Engineer: What surface of the target does this minibinder cover?

Analyst: A largely hydrophobic patch of strands and loops, with a helix along one edge, on a bacterial histidine kinase. The structures are computed, and each mutation's effect is inferred from predictions rather than measured.

Engineer: Here is the target, possibly a single domain of the protein: MEKKRILVVDDEVGFTRMVRLNLEQTGVYEVREVNEGKNALTAARAFKPDVILLDVVMPDIDGGDVAASIQQDPILKRVPVIFVTAVVRKREAGSAGMVSGGALFLAKPIGIVELIEAIEAALGKPSSGA

And here is the 73-residue starting design: PKKKIETLEELEKFMEKLAKEVIEKGLMKDPEKALEKIKEYVREKPKEYSNPELGKLIGAIAFSIYMKILRNQ

What does K68A do in the binder's third helix?

Analyst: The predicted effect is negative. K68 lies against the target's G101, and with alanine the binder has no reliable placement. The long side chain may help hold this arrangement, so the start remains the working design.

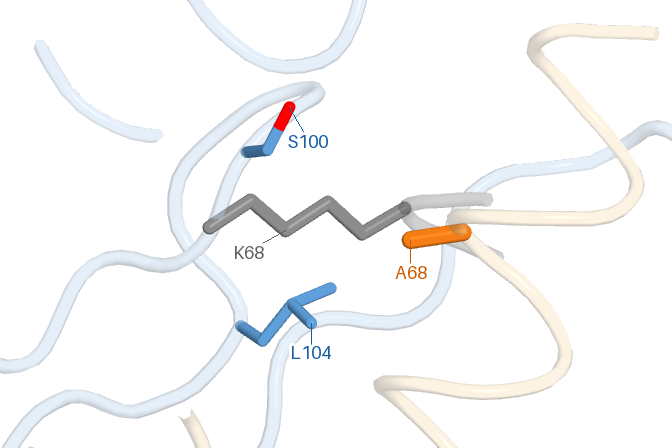
K68A near target S100 and L104, with the old binder laid onto the new pose, the old side chain gray, the new one orange and target residues blue. Here and below, any dashes link polar atoms that lie close in one sampled model; a bond that most other predictions lack is treated as absent in the text.

Engineer: How about E12Y in the first helix with P46A in the second?

Analyst: The pair is predicted to bind better. E12 only grazes target S100, whereas Y12 rests against V99 and F105 and hydrogen-bonds to the F105 backbone. Binder R71 gains target G101, while binder L8 loses M98. Position 46 has no steady contact either way, which suggests the tyrosine matters, but this step cannot separate the two. Both enter the working design.

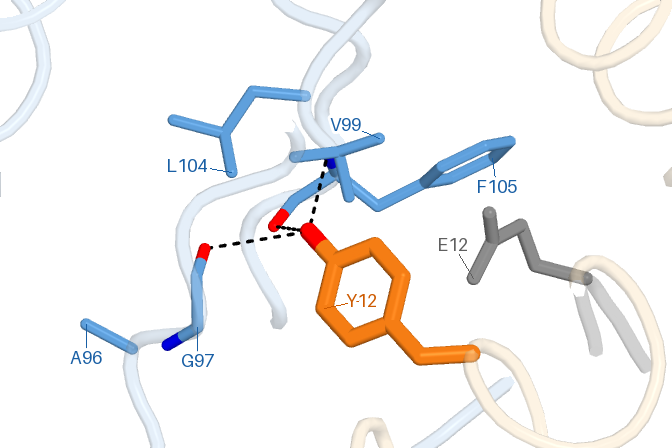
E12Y with target A96, G97, V99, L104 and F105, the old binder overlaid on the new pose.

Engineer: What happens with A60F, in the third helix?

Analyst: It is predicted to bind far worse. A60 nestles against target V56, F83 and F105, and phenylalanine leaves no dependable pose. There is probably room for a methyl group but not a ring, so alanine stays.

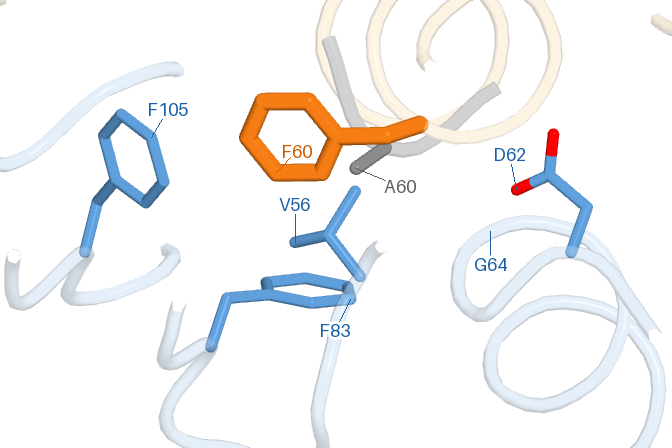
A60F among target V56, D62, G64, F83 and F105.

Engineer: And L11F, in the first helix?

Analyst: Its predicted effect is negative. Leucine touches target F105, and phenylalanine keeps that contact while reaching V88. The contacts alone don't explain the setback, and L11 is retained.

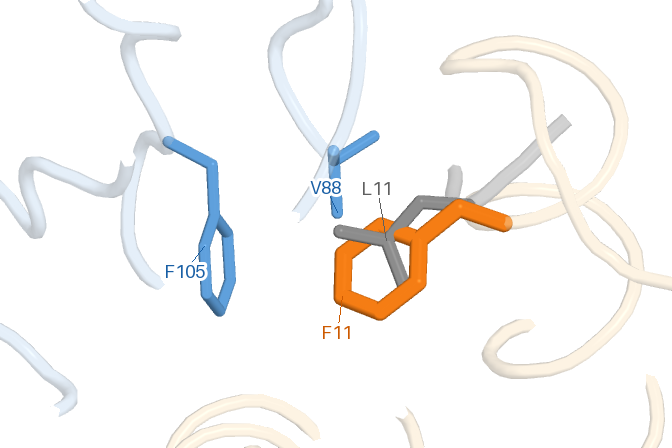
L11F beside target V88 and F105.

Engineer: What of E6I in the opening loop, together with M15I in the first helix?

Analyst: The predicted effect is strongly negative, and neither is kept. E6 shares a backbone hydrogen bond with target R89, and M15 lies on target F105; the mutant's placement is uncertain. Isoleucine branches close to the backbone and might fit either site poorly.

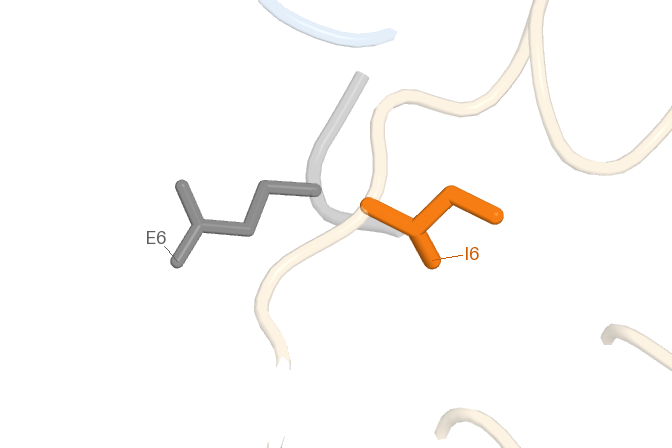
E6I, with the old binder superimposed on the new pose.

Engineer: How does L8N fare, at the start of the first helix?

Analyst: It is predicted to bind much worse. L8 contacts target V88, F105 and A107 while its backbone hydrogen-bonds to that of R89. Asparagine yields no trustworthy pose, plausibly because a polar amide is costly to bury among those hydrophobic groups. Leucine stays.

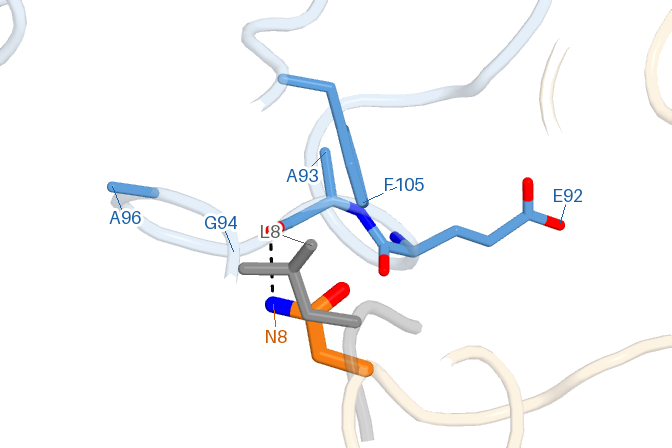
L8N with target E92, A93, G94, A96 and F105, the old binder overlaid on the new pose.

Engineer: What about E53Y in the third helix?

Analyst: The predicted effect is about neutral. Glutamate and tyrosine both lean on target V87, and the ring finds no new partner. The working design keeps E53.

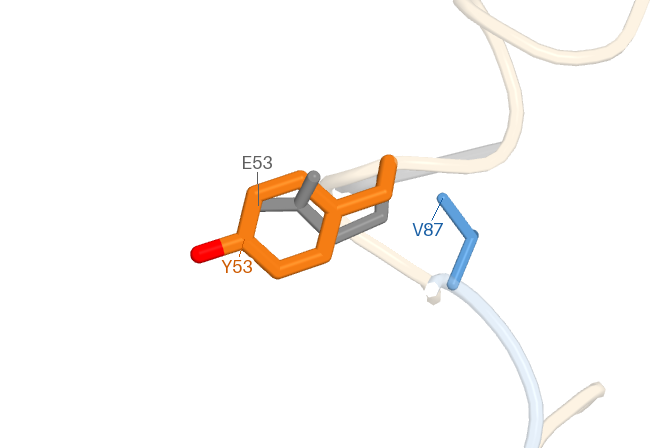
E53Y next to target V87.

Engineer: Suppose K68A is made again, on the current working design.

Analyst: This time the predicted effect is positive, and it is carried forward. Both lysine and alanine only skim the target loop from V99 to G102, so contacts don't account for the gain. The binder now carries E12Y and P46A, and K68 no longer sits firmly against G101, which may make it dispensable. A mutation's effect can depend on its background.

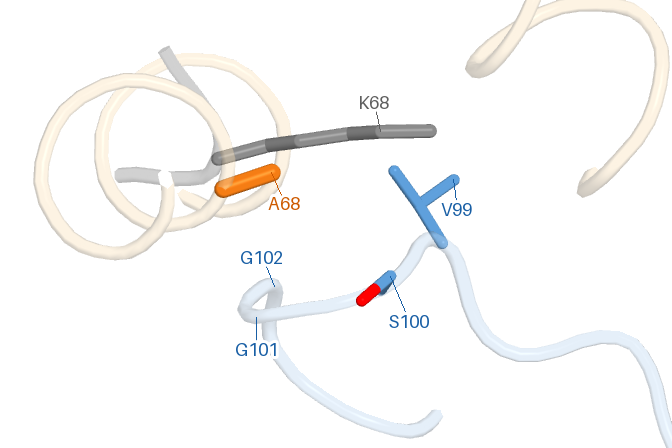
K68A alongside target V99, S100, G101 and G102.

Engineer: And L70K, toward the end of the third helix?

Analyst: Predicted binding is essentially unchanged. Either side chain merely brushes target Q71, so the position seems peripheral. L70 remains.

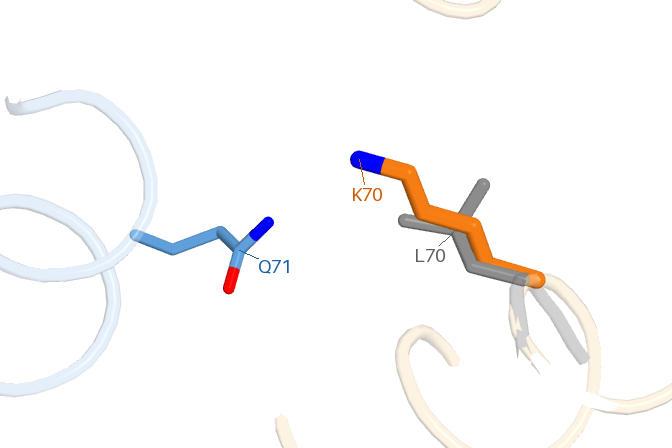
L70K near target Q71.

Engineer: What comes of L57W and N72Q, both in the third helix?

Analyst: Together they are predicted to bind far worse, and are dropped. L57 meets target V56 and V87, and tryptophan adds T85 and V88. However, binder T7 loses target R89, and binder L8 loses L106 and A107. Position 72 keeps its hydrogen bond to the target's S100 backbone. The bulky ring may displace the neighbouring part of the binder, though N72Q cannot be excluded.

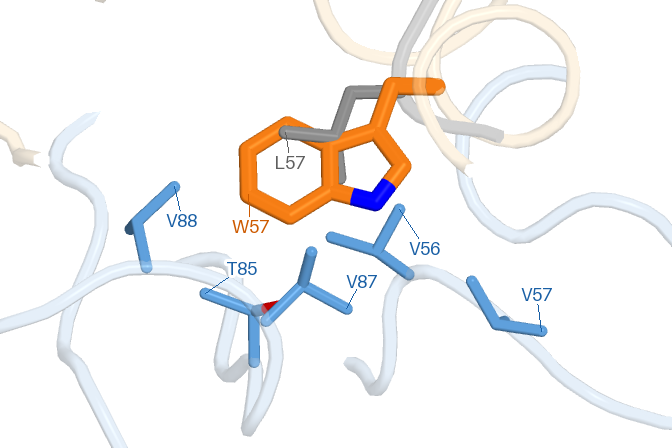
L57W with target V56, V57, T85, V87 and V88.

Engineer: How do I5S in the opening loop and Y12T in the first helix turn out?

Analyst: Their predicted effect is sharply negative. I5 hardly reaches target V88, but Y12 now covers G97, M98 and F105 and hydrogen-bonds to the F105 backbone. The mutant has no convincing pose. Losing the ring is the likelier cause, although this step doesn't isolate it, and both mutations are discarded.

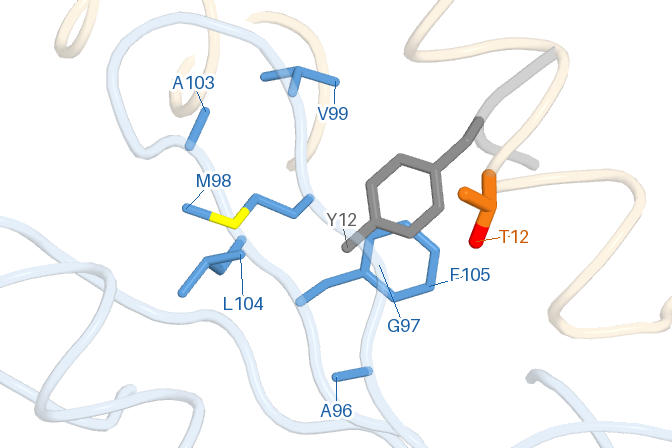
Y12T amid target A96 through V99 and A103 through F105.

Engineer: What about E6N with L8S, where the loop joins the first helix?

Analyst: That variant is predicted to bind much worse and is set aside. Both backbone hydrogen bonds to target R89 survive. Yet position 6 loses the salt bridge it now makes with R89, and serine keeps only F105 of leucine's partners, giving up V88, L106 and A107. Backbone pairing apparently needs support from one or both side chains.

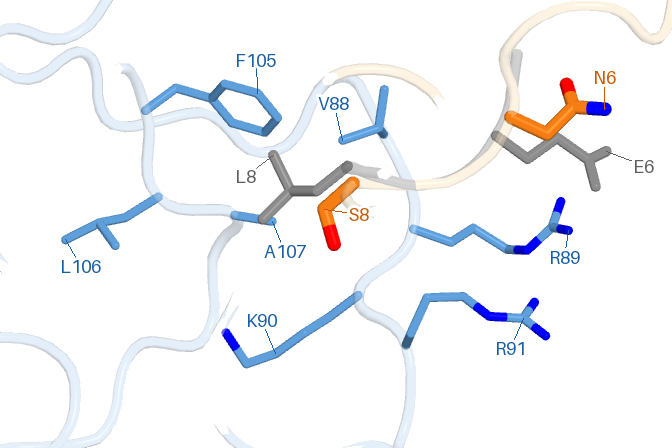
L8S and E6N with target V88 through R91 and F105 through A107.

Engineer: What does T7F do in the opening loop?

Analyst: It has a large negative predicted effect. T7 lies against target R89 and R91, and with phenylalanine the binder cannot be placed with confidence. A big ring might disturb the backbone hydrogen bonds on either side. T7 stays.

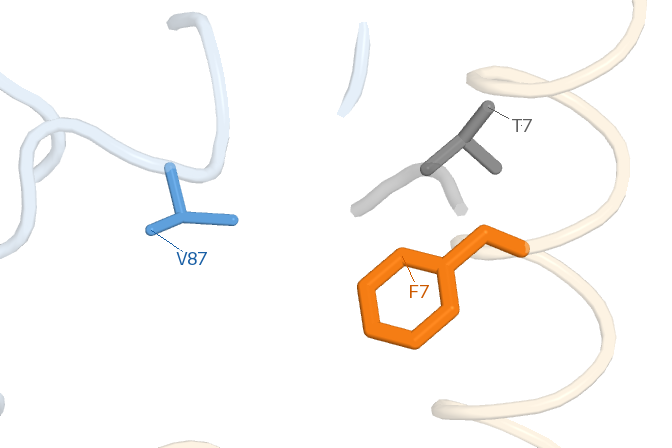
T7F and target V87, with the old binder laid over the new pose.

Engineer: And T7Y?

Analyst: It too is predicted to bind far worse and is rejected. Threonine's contacts with target R89 and R91 again give way to an uncertain pose. Adding a hydroxyl doesn't rescue the ring, suggesting that threonine's size or shape is what suits this spot.

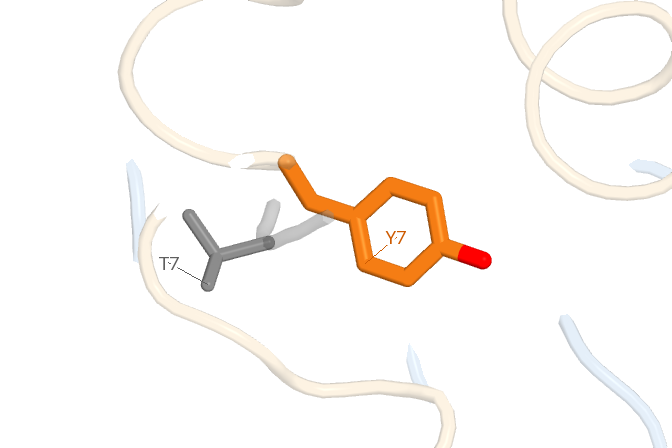
T7Y, with the old binder superimposed on the new pose.

Engineer: How about L57V with M67S, along the third helix?

Analyst: The predicted effect is heavily negative, so neither is adopted. Valine retains leucine's partners, target V56 and V87. M67 rests on target Q71, whereas serine only grazes Q71 and G101. Shorter side chains probably loosen the fit, but either mutation could be responsible.

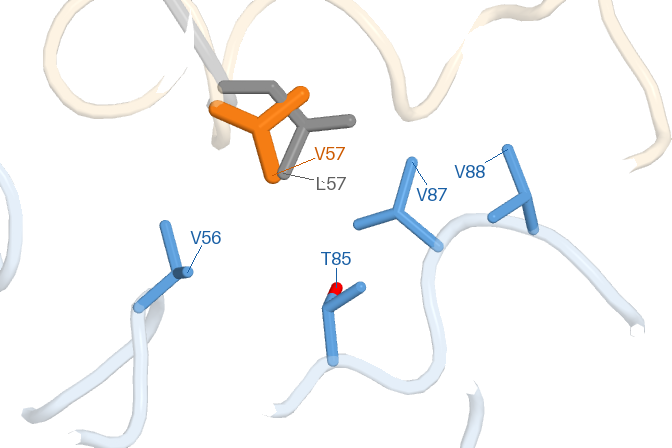
L57V with target V56, T85, V87 and V88.

Engineer: What follows from T7L in the loop plus M15R in the first helix?

Analyst: This design is predicted to bind much worse. Before the step, T7 contacts target R89 and R91, and M15 contacts V99 and F105; afterward no reliable pose emerges. Arginine would bring charge to a hydrophobic patch, and leucine may crowd the loop. Their effects can't be separated, and the working design stands.

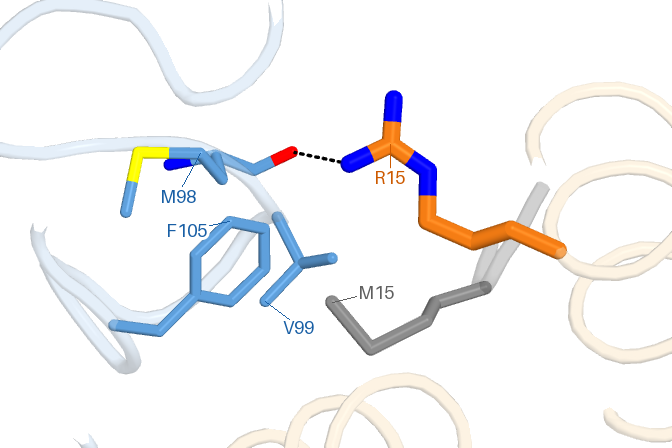
M15R near target M98, V99 and F105.

Engineer: And G59H, in the third helix?

Analyst: It is predicted to bind better and is kept. Glycine scarcely reaches target D62 and G64. Histidine fits against both and against D65, to which it hydrogen-bonds, while binder L57 gains target T85. It seems to fill vacant space with a polar ring suited to this acidic edge, and replacing glycine may also steady the helix.

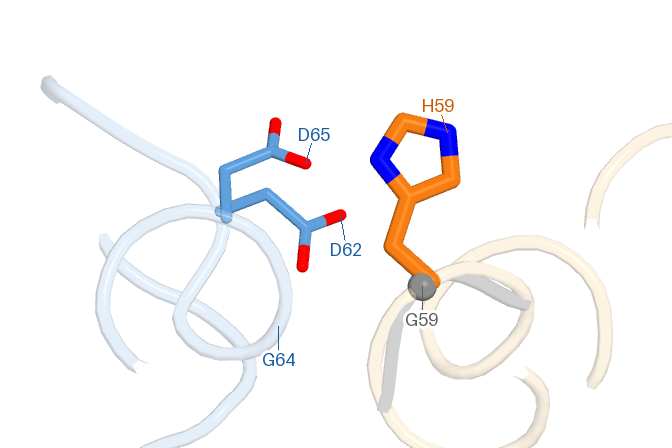
G59H beside target D62, G64 and D65.

Engineer: Which design comes out best overall?

Analyst: The one carrying E12Y, P46A, G59H and K68A, which is predicted to bind far better than the start, with a confidently modelled interface: PKKKIETLEELYKFMEKLAKEVIEKGLMKDPEKALEKIKEYVREKAKEYSNPELGKLIHAIAFSIYMAILRNQ

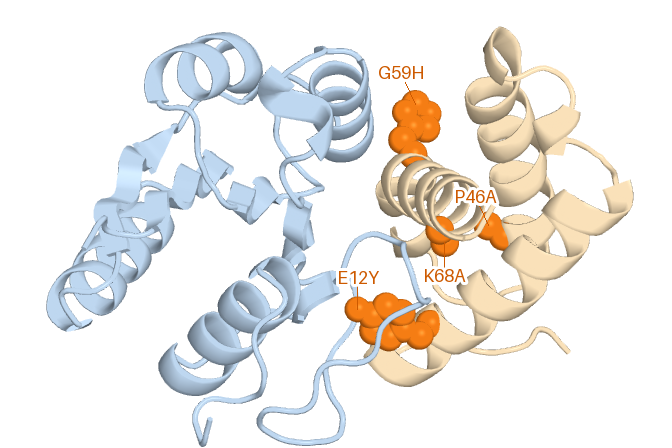
The whole final complex, with the target pale blue, the binder pale orange and side chains that differ from the start as orange spheres.

Engineer: So what does this target want from a binder?

Analyst: The predictions favor a closely fitted hydrophobic cluster around target F105. The binder supplies leucines at 8 and 11, methionine at 15, a small alanine at 60 and a tyrosine at 12 that also hydrogen-bonds to the target backbone. Binder L57, F63 and M67 extend the covered surface from target V87 to Q71, though F63 is never varied, and positions 12, 15, 57 and 67 change only in pairs.

At the rim, they favor polar partners. Binder E6 and L8 pair with the backbone of target R89, with a compact T7 between them, and E6 and E9 form salt bridges to target R89 and R91. Binder H59 and K39 meet target D65, while binder S64, R71 and N72 hydrogen-bond to the backbone of the target loop from S100 to A103.

They argue against aromatic rings at 7, phenylalanine at 11 or 60 and a small polar residue at 8. Less certainly, they disfavor replacing M15, resizing L57, or shrinking Y12 or M67. Added bulk is favored where there appears to be room and a matching partner, as at 59.